The target was 5-hydroxyisourate hydrolase.

Target sequence: MTASSPESVPAPEAAPGHVSTHVLDTHRGLPAAEVPVRLDAYDGNAWQALAEGMTDADGRWSAPQVPAAPGTYRLRFGTGPYFAGIGVPTFYPEVSVIFTIAVAGQRHHVPLLLSPYGYSTYRGS

Starting minibinder sequence: GKSYIVVVLDEYGRPVFVREDGEYYLLDDDKKLRELVEREMEKREGERAFYVEFKGRRYRVLVFPDN

Here is the predicted structure of the unmutated complex.
């Protein structure tokens, strides 16, 4: 079990310490597949891009890297493209969720419950 | 066995709670509502969406497979 894996793909099973999300379309009652997702870290001056991808068929995405440090992070969800792809108008061209990591190495699962004109988020398991 | 993610919405579409992996989140609810939803899910095998009435209010229950 060698730890070196320089090109991780987002995995369905979130490894300890990764940032992950699960996007659920509460309007349709379905997982929100193919939602663009970006993870950024704040360096004290600007946001630095860390990872990006798309939610899978079950609405899940995990960043391939474990965040290196405590700090302020941001998930950006391409909600506009998502709803445009299913022909539904939305109030949200994008949803941005800023959250803190207090202890590096802990898992941070940040689901998004998404409707065209409302959303909720929370720290999950 | 299958596992599920359950999202319960109030009559305004706001989440009242989420059940995922045996844990509850967004809890702003009565424990009896959770018990009602679990009983109704047992009766409604395979249903992905349904309503329950609790204390004179209607709640929408969404069930997502967690495969």
């Amino acid at each position: 079990m060698t730890a070196s894996s320089p090109e991780s793909v987002p995995a369905p099973e979130a490894a300890p310490g990764h940032v992950s999300t699960h996007v659920l379309d509460t309007h349709r009652g379905l997982p929100a597949a193919e939602v663009p997702v970006r993870l950024d870290a704040y360096d004290g001056n600007a946001w630095q891009a860390l990872a990006e991808g798309m939610t899978d068929a079950d609405g899940r995405w995990s960043a391939p890297q474990v965040p290196a440090a405590p700090g302020t992070y941001r998930l950006r969800f391409g909600t506009g493209p998502y709803f445009a792809g299913i022909g539904v108008p939305t109030f949200y061209p994008e949803v941005s969720v800023i959250f803190t990591i207090a202890v590096a190495g802990q898992r941070h699962h940040v689901p998004l419950l998404l409707s065209p004109y409302g959303y909720s988020t929370y720290r999950g398991s | 066995g299958k596992s599920y993610i359950v999202v319960v919405l109030d009559e305004y579409g706001r989440p009242v709670f989420v059940r995922e992996d045996g844990e509850y989140y967004l809890l702003d609810d009565d424990k009896k509502l959770r018990e009602l939803v679990e009983r109704e899910m047992e009766k409604r095998e395979g249903e992905r969406a349904f309503y329950v009435e609790f204390k004179g209010r209607r709640y929408r229950v969404l069930v997502f497979p967690d495969n």

Nothing was measured in the laboratory; all structures and effects on binding were computed predictions.

The first mutant carried D66N, at a binder loop aspartate that formed a salt bridge with target R60. Engineered into the starting design, the mutation tightened predicted binding, and this mutant became the running best. N66 hydrogen-bonded to target R60, while neighbouring N67 gained hydrogen bonds to target D58 and, through its own backbone, target R60. Removing a negative charge probably let the tail settle beside the acidic D58.

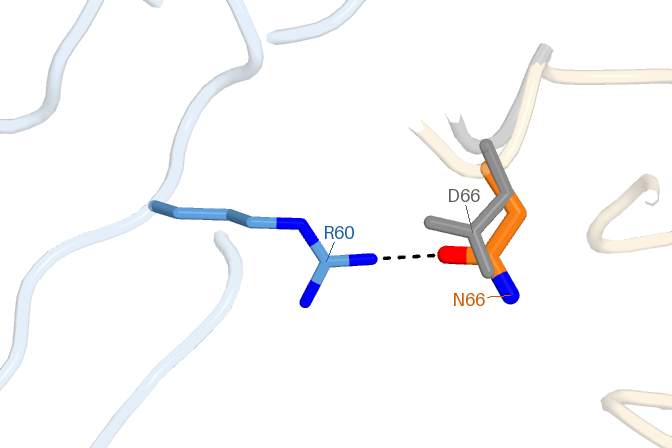
D66N beside target R60, with the old side chain gray, the new one orange and target residues blue. The close-ups each come from a single predicted structure, whose polar contacts are dashed; the text goes by what most predictions agree on, which may be fewer bonds.

L26K and R60P replaced two binder strand residues: L26 lay against target Y122, and R60 hydrogen-bonded to the backbone of target T26. So modified, the binder was predicted to bind far less readily. Both contacts disappeared, although binder E20 gained a hydrogen bond to Y122. Either loss, or distortion of the strand by proline, could have been responsible.

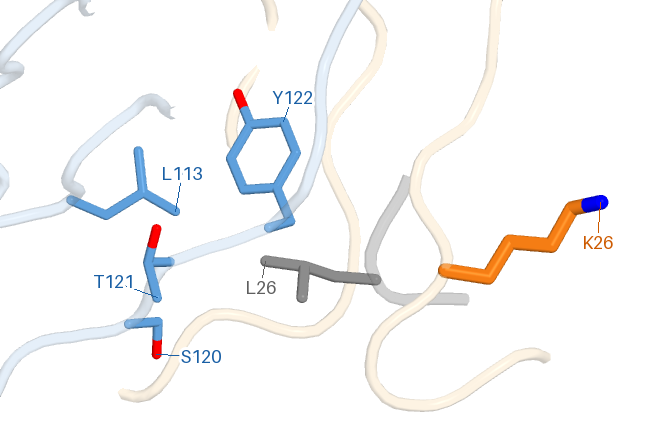
L26K with target L113, S120, T121 and Y122.

L26Y changed the same leucine, and N67D changed the asparagine bonded to target D58 and R60. This mutant was expected to bind far more weakly than the running best. Y26 retained contact with target Y122 and hydrogen-bonded to the T121 backbone, but D67 disengaged. Repulsion from target D58 was plausible, though the bulkier tyrosine may also have contributed.

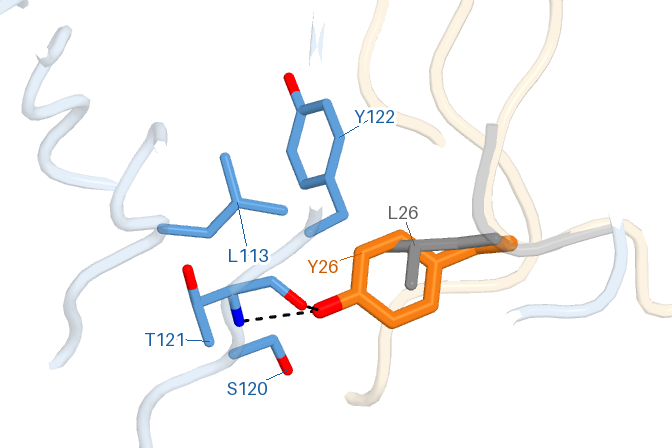
L26Y near target T121 and Y122, with the old binder superposed on the new pose.

E23K and L27F altered a strand residue that grazed target S125 and a loop residue with no lasting target contact. The computed call was better, and both were carried forward. K23 hydrogen-bonded to S125, and F27 rested against target L113, S120 and Y122, while binder L26 left Y122. The aromatic ring probably covered this largely hydrophobic patch better than leucine, but neither mutation was tested alone.

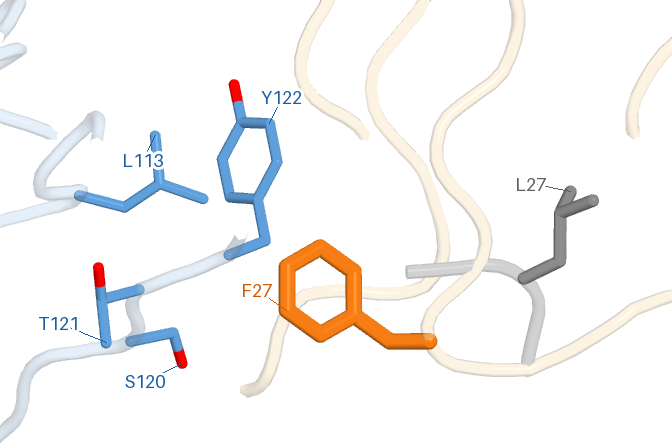
L27F with target L113, S120, T121 and Y122.

R19K and K55R exchanged basic residues at strand and loop positions that did not engage the target. With both in place, modelled binding stayed about level, and neither was kept. The new side chains also made no stable contact, and their unchanged charge presumably left the interface undisturbed.

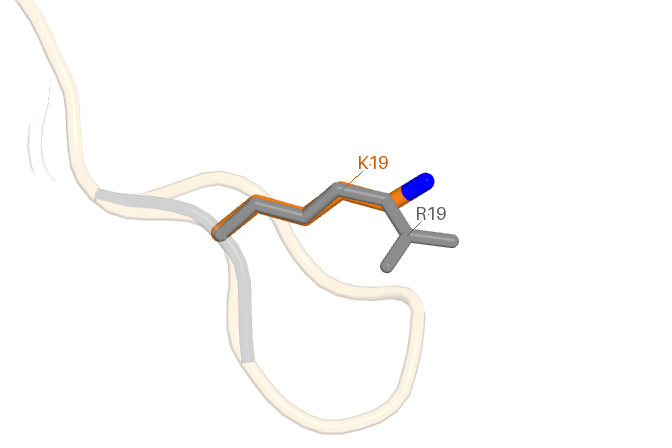
R19K, with no target residue near enough to draw.

K23I removed the lysine bonded to target S125, and R48I replaced a loop residue without a target partner. Once both were in the sequence, predicted affinity was essentially unchanged, and the running best stood. I23 only brushed S125, and I48 found no partner, suggesting that the K23 hydrogen bond contributed little.

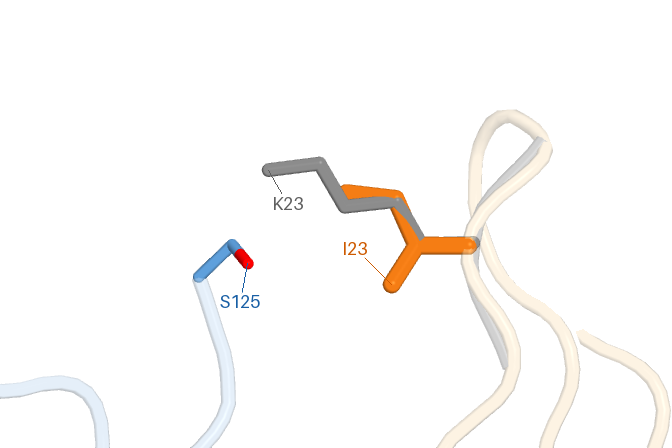
K23I beside target S125.

K31E reversed the charge of a helix residue outside the interface. Introduced into the running best, it roughly preserved predicted binding and was not retained. E31 likewise stayed clear of the target, which probably explained the tolerance.

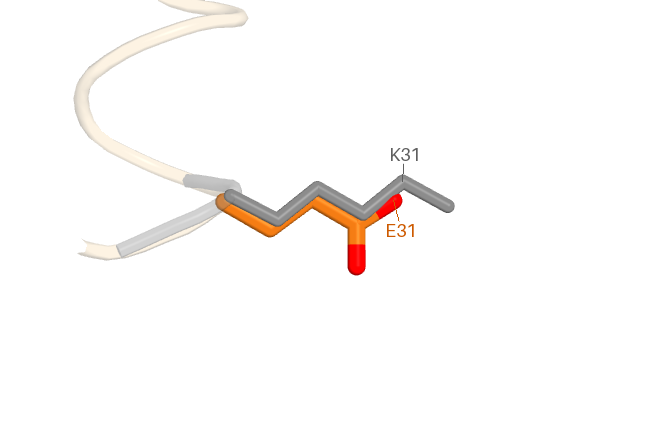
K31E, with no target residue within drawing range.

L26P replaced the strand leucine that no longer held target Y122. Bearing this proline, the binder was modelled to bind about as before, and the mutation was left out. P26 made no persistent contact, and binder F27 lost its contact with target S120. With F27 covering Y122, the leucine appeared dispensable.

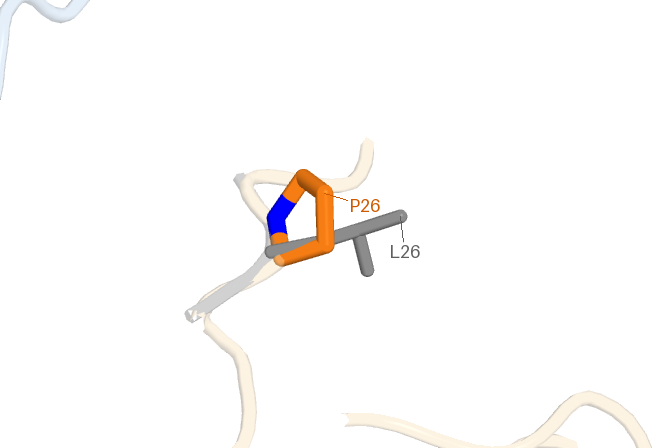
L26P, with no target residue close enough to show.

V16Q and F54H placed polar side chains at two strand positions, neither in sustained contact with the target. The mutant was expected to bind more tightly than the running best and replaced it. Neither new residue engaged the target, but binder L9 now leaned on target T26. A small structural adjustment was possible; contacts at the mutated positions did not explain the gain.

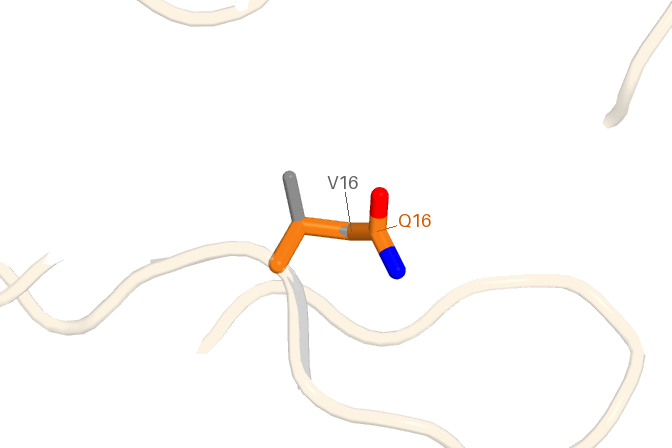
V16Q, with no target residue near enough to appear.

Y25N and F27N replaced two aromatic residues. Y25 lay against target Y122 and G124 and hydrogen-bonded to S125, including its backbone, while F27 covered target L113, S120 and Y122. The predicted verdict was worse. N25 kept only Y122, N27 disengaged, and binder L9 and K23 lost their contacts, although L26 returned to Y122. Asparagine was probably too small and polar to replace one or both rings.

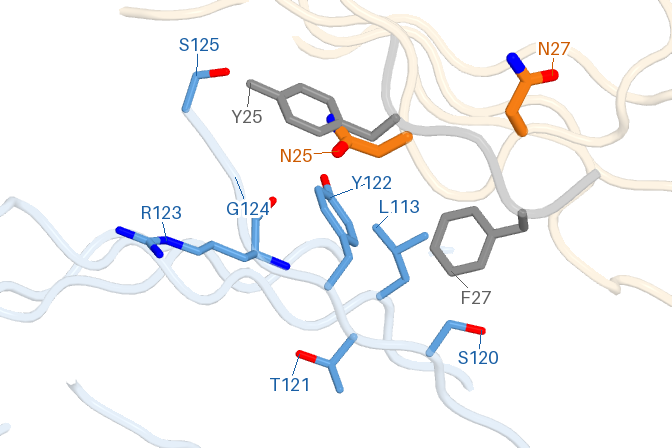
Y25N and F27N with target L113 and the stretch from S120 to S125.

R60F and N67Y changed binder R60, by then bonded to the backbones of target T26 and H27, and binder N67, which held target D58 and R60. With the pair in place, computed binding fell sharply. F60 had no stable partner, Y67 touched D58 without hydrogen bonding, and binder L9 left T26. The loss of hydrogen bonds at either site, or both, was the likely cause.

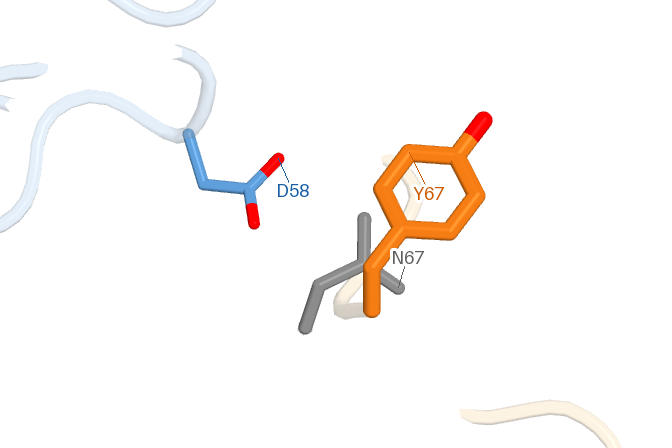
N67Y beside target D58.

A49S altered a strand residue outside the interface, and N66D reverted the asparagine bonded to target R60. Once these were in the sequence, predicted affinity was lower. S49 remained unengaged, while D66 regained its salt bridge but sat near the like-charged target D58. Binder L9 lost target T26, binder R60 lost target H27, and the N67 backbone lost target R60. Repulsion may have outweighed the salt bridge, consistent with the first mutant.

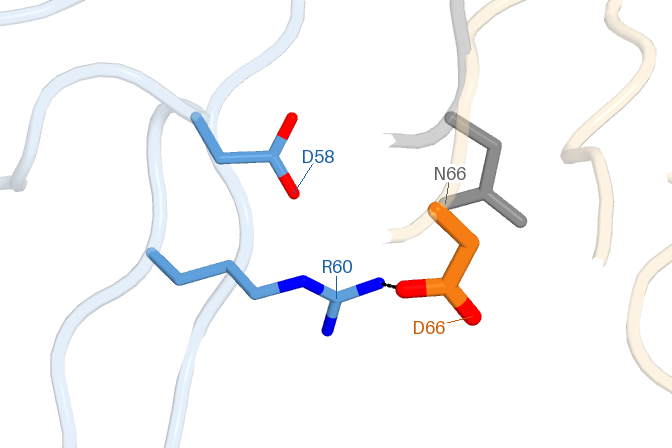
N66D with target D58 and R60.

N66D was then paired with N67K, changing both asparagines that tied the tail to target D58 and R60. Built into the running best, these mutations loosened predicted binding. D66 again formed the salt bridge, whereas K67 touched D58 without the former hydrogen bonds and brought positive charge near target R60. Neutral amides seemed better suited to a site with opposite charges close together.

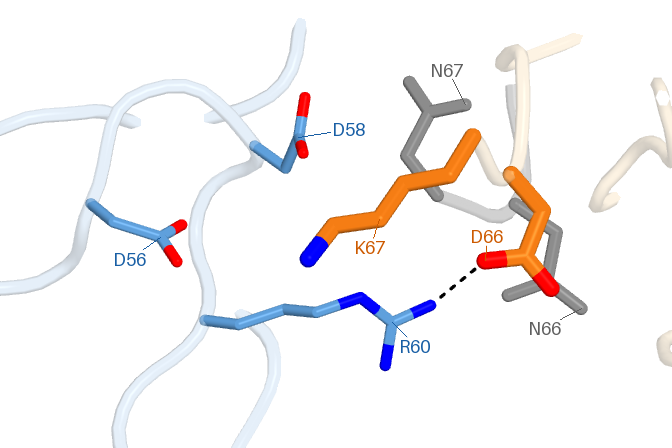
N67K and N66D with target D56, D58 and R60.

I5L and F64L changed two strand residues: I5 skimmed target H22, L24 and R60, and F64 sat against target L24, G29 and L30. With both leucines, the binder was predicted to bind far less readily. L5 met L24, and L64 contacted L24, L30 and P31 but lost G29. Binder N67 also lost part of its hold on target D58 and R60. A flat ring may have fitted over the glycine better than a branched side chain, although F64L was not isolated.

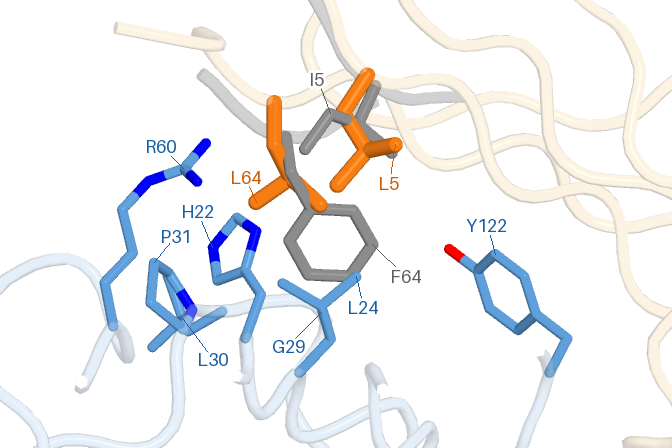
F64L and I5L with target residues including H22, L24, G29, L30 and P31.

I5L, at that lightly touching position, was next combined with F27W, which enlarged the ring on target L113, S120 and Y122. The mutant was expected to bind more weakly than the running best. W27 kept the same partners, L5 met target L24, and F64 gained target P31. Binder N67 lost the same contacts as in the previous mutant, hinting that I5L disturbed the tail, though a cost from tryptophan could not be excluded.

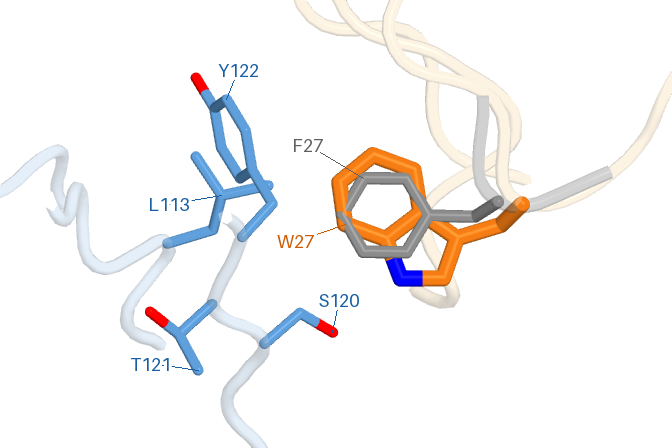
F27W with target L113, S120, T121 and Y122.

F64E put an acid in place of the ring on target L24, G29 and L30. The computed call was far worse. E64 touched target L24 and P31 but lost G29 and L30, and the hydrogen bonds from binder K23 and the N67 backbone disappeared. A carboxylate was probably poorly accommodated on this nonpolar surface.

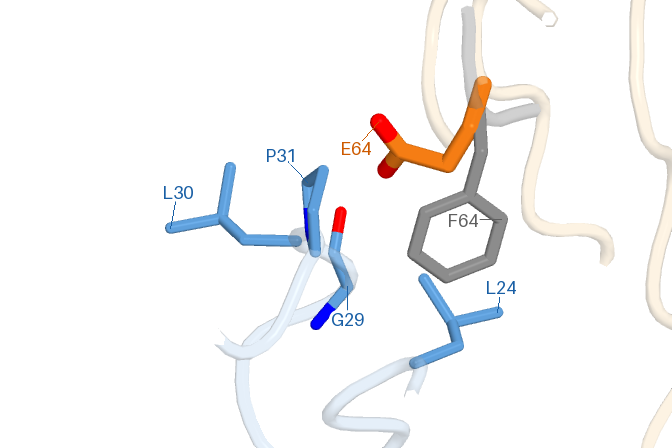
F64E near target L24, G29, L30 and P31, with the old binder superposed on the new pose.

The best design overall carried V16Q, E23K, L27F, F54H and D66N. It was predicted to bind far better than the start, with a confidently modelled interface.

Final sequence: GKSYIVVVLDEYGRPQFVREDGKYYLFDDDKKLRELVEREMEKREGERAFYVEHKGRRYRVLVFPNN

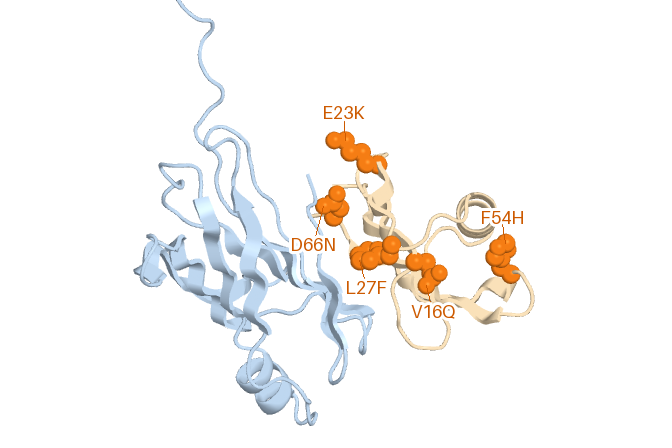
The final complex, with the target pale blue, the binder pale orange and side chains that differ from the start as orange spheres.

The predictions favored aromatic side chains on two target patches: binder F64 on L24, G29 and L30, and binder Y25 and F27 across L113, S120, Y122 and G124, with Y25 also bonding to S125. Nonpolar binder residues V7, L9, P15, V18 and L62 completed the packing. The preferred polar contacts were an arginine at binder position 60, bonded to the backbone of target T26 and H27, and neutral asparagines at 66 and 67, facing target D58 and R60. Binder positions 19, 23, 31, 48 and 55 tolerated the substitutions tried, as did 26 once F27 was present. The clearest things to avoid were acids at 64 and 66. Paired mutations also argued, less directly, against charge or bulk at 67, replacing binder R60, removing the interface rings, and leucine at 5.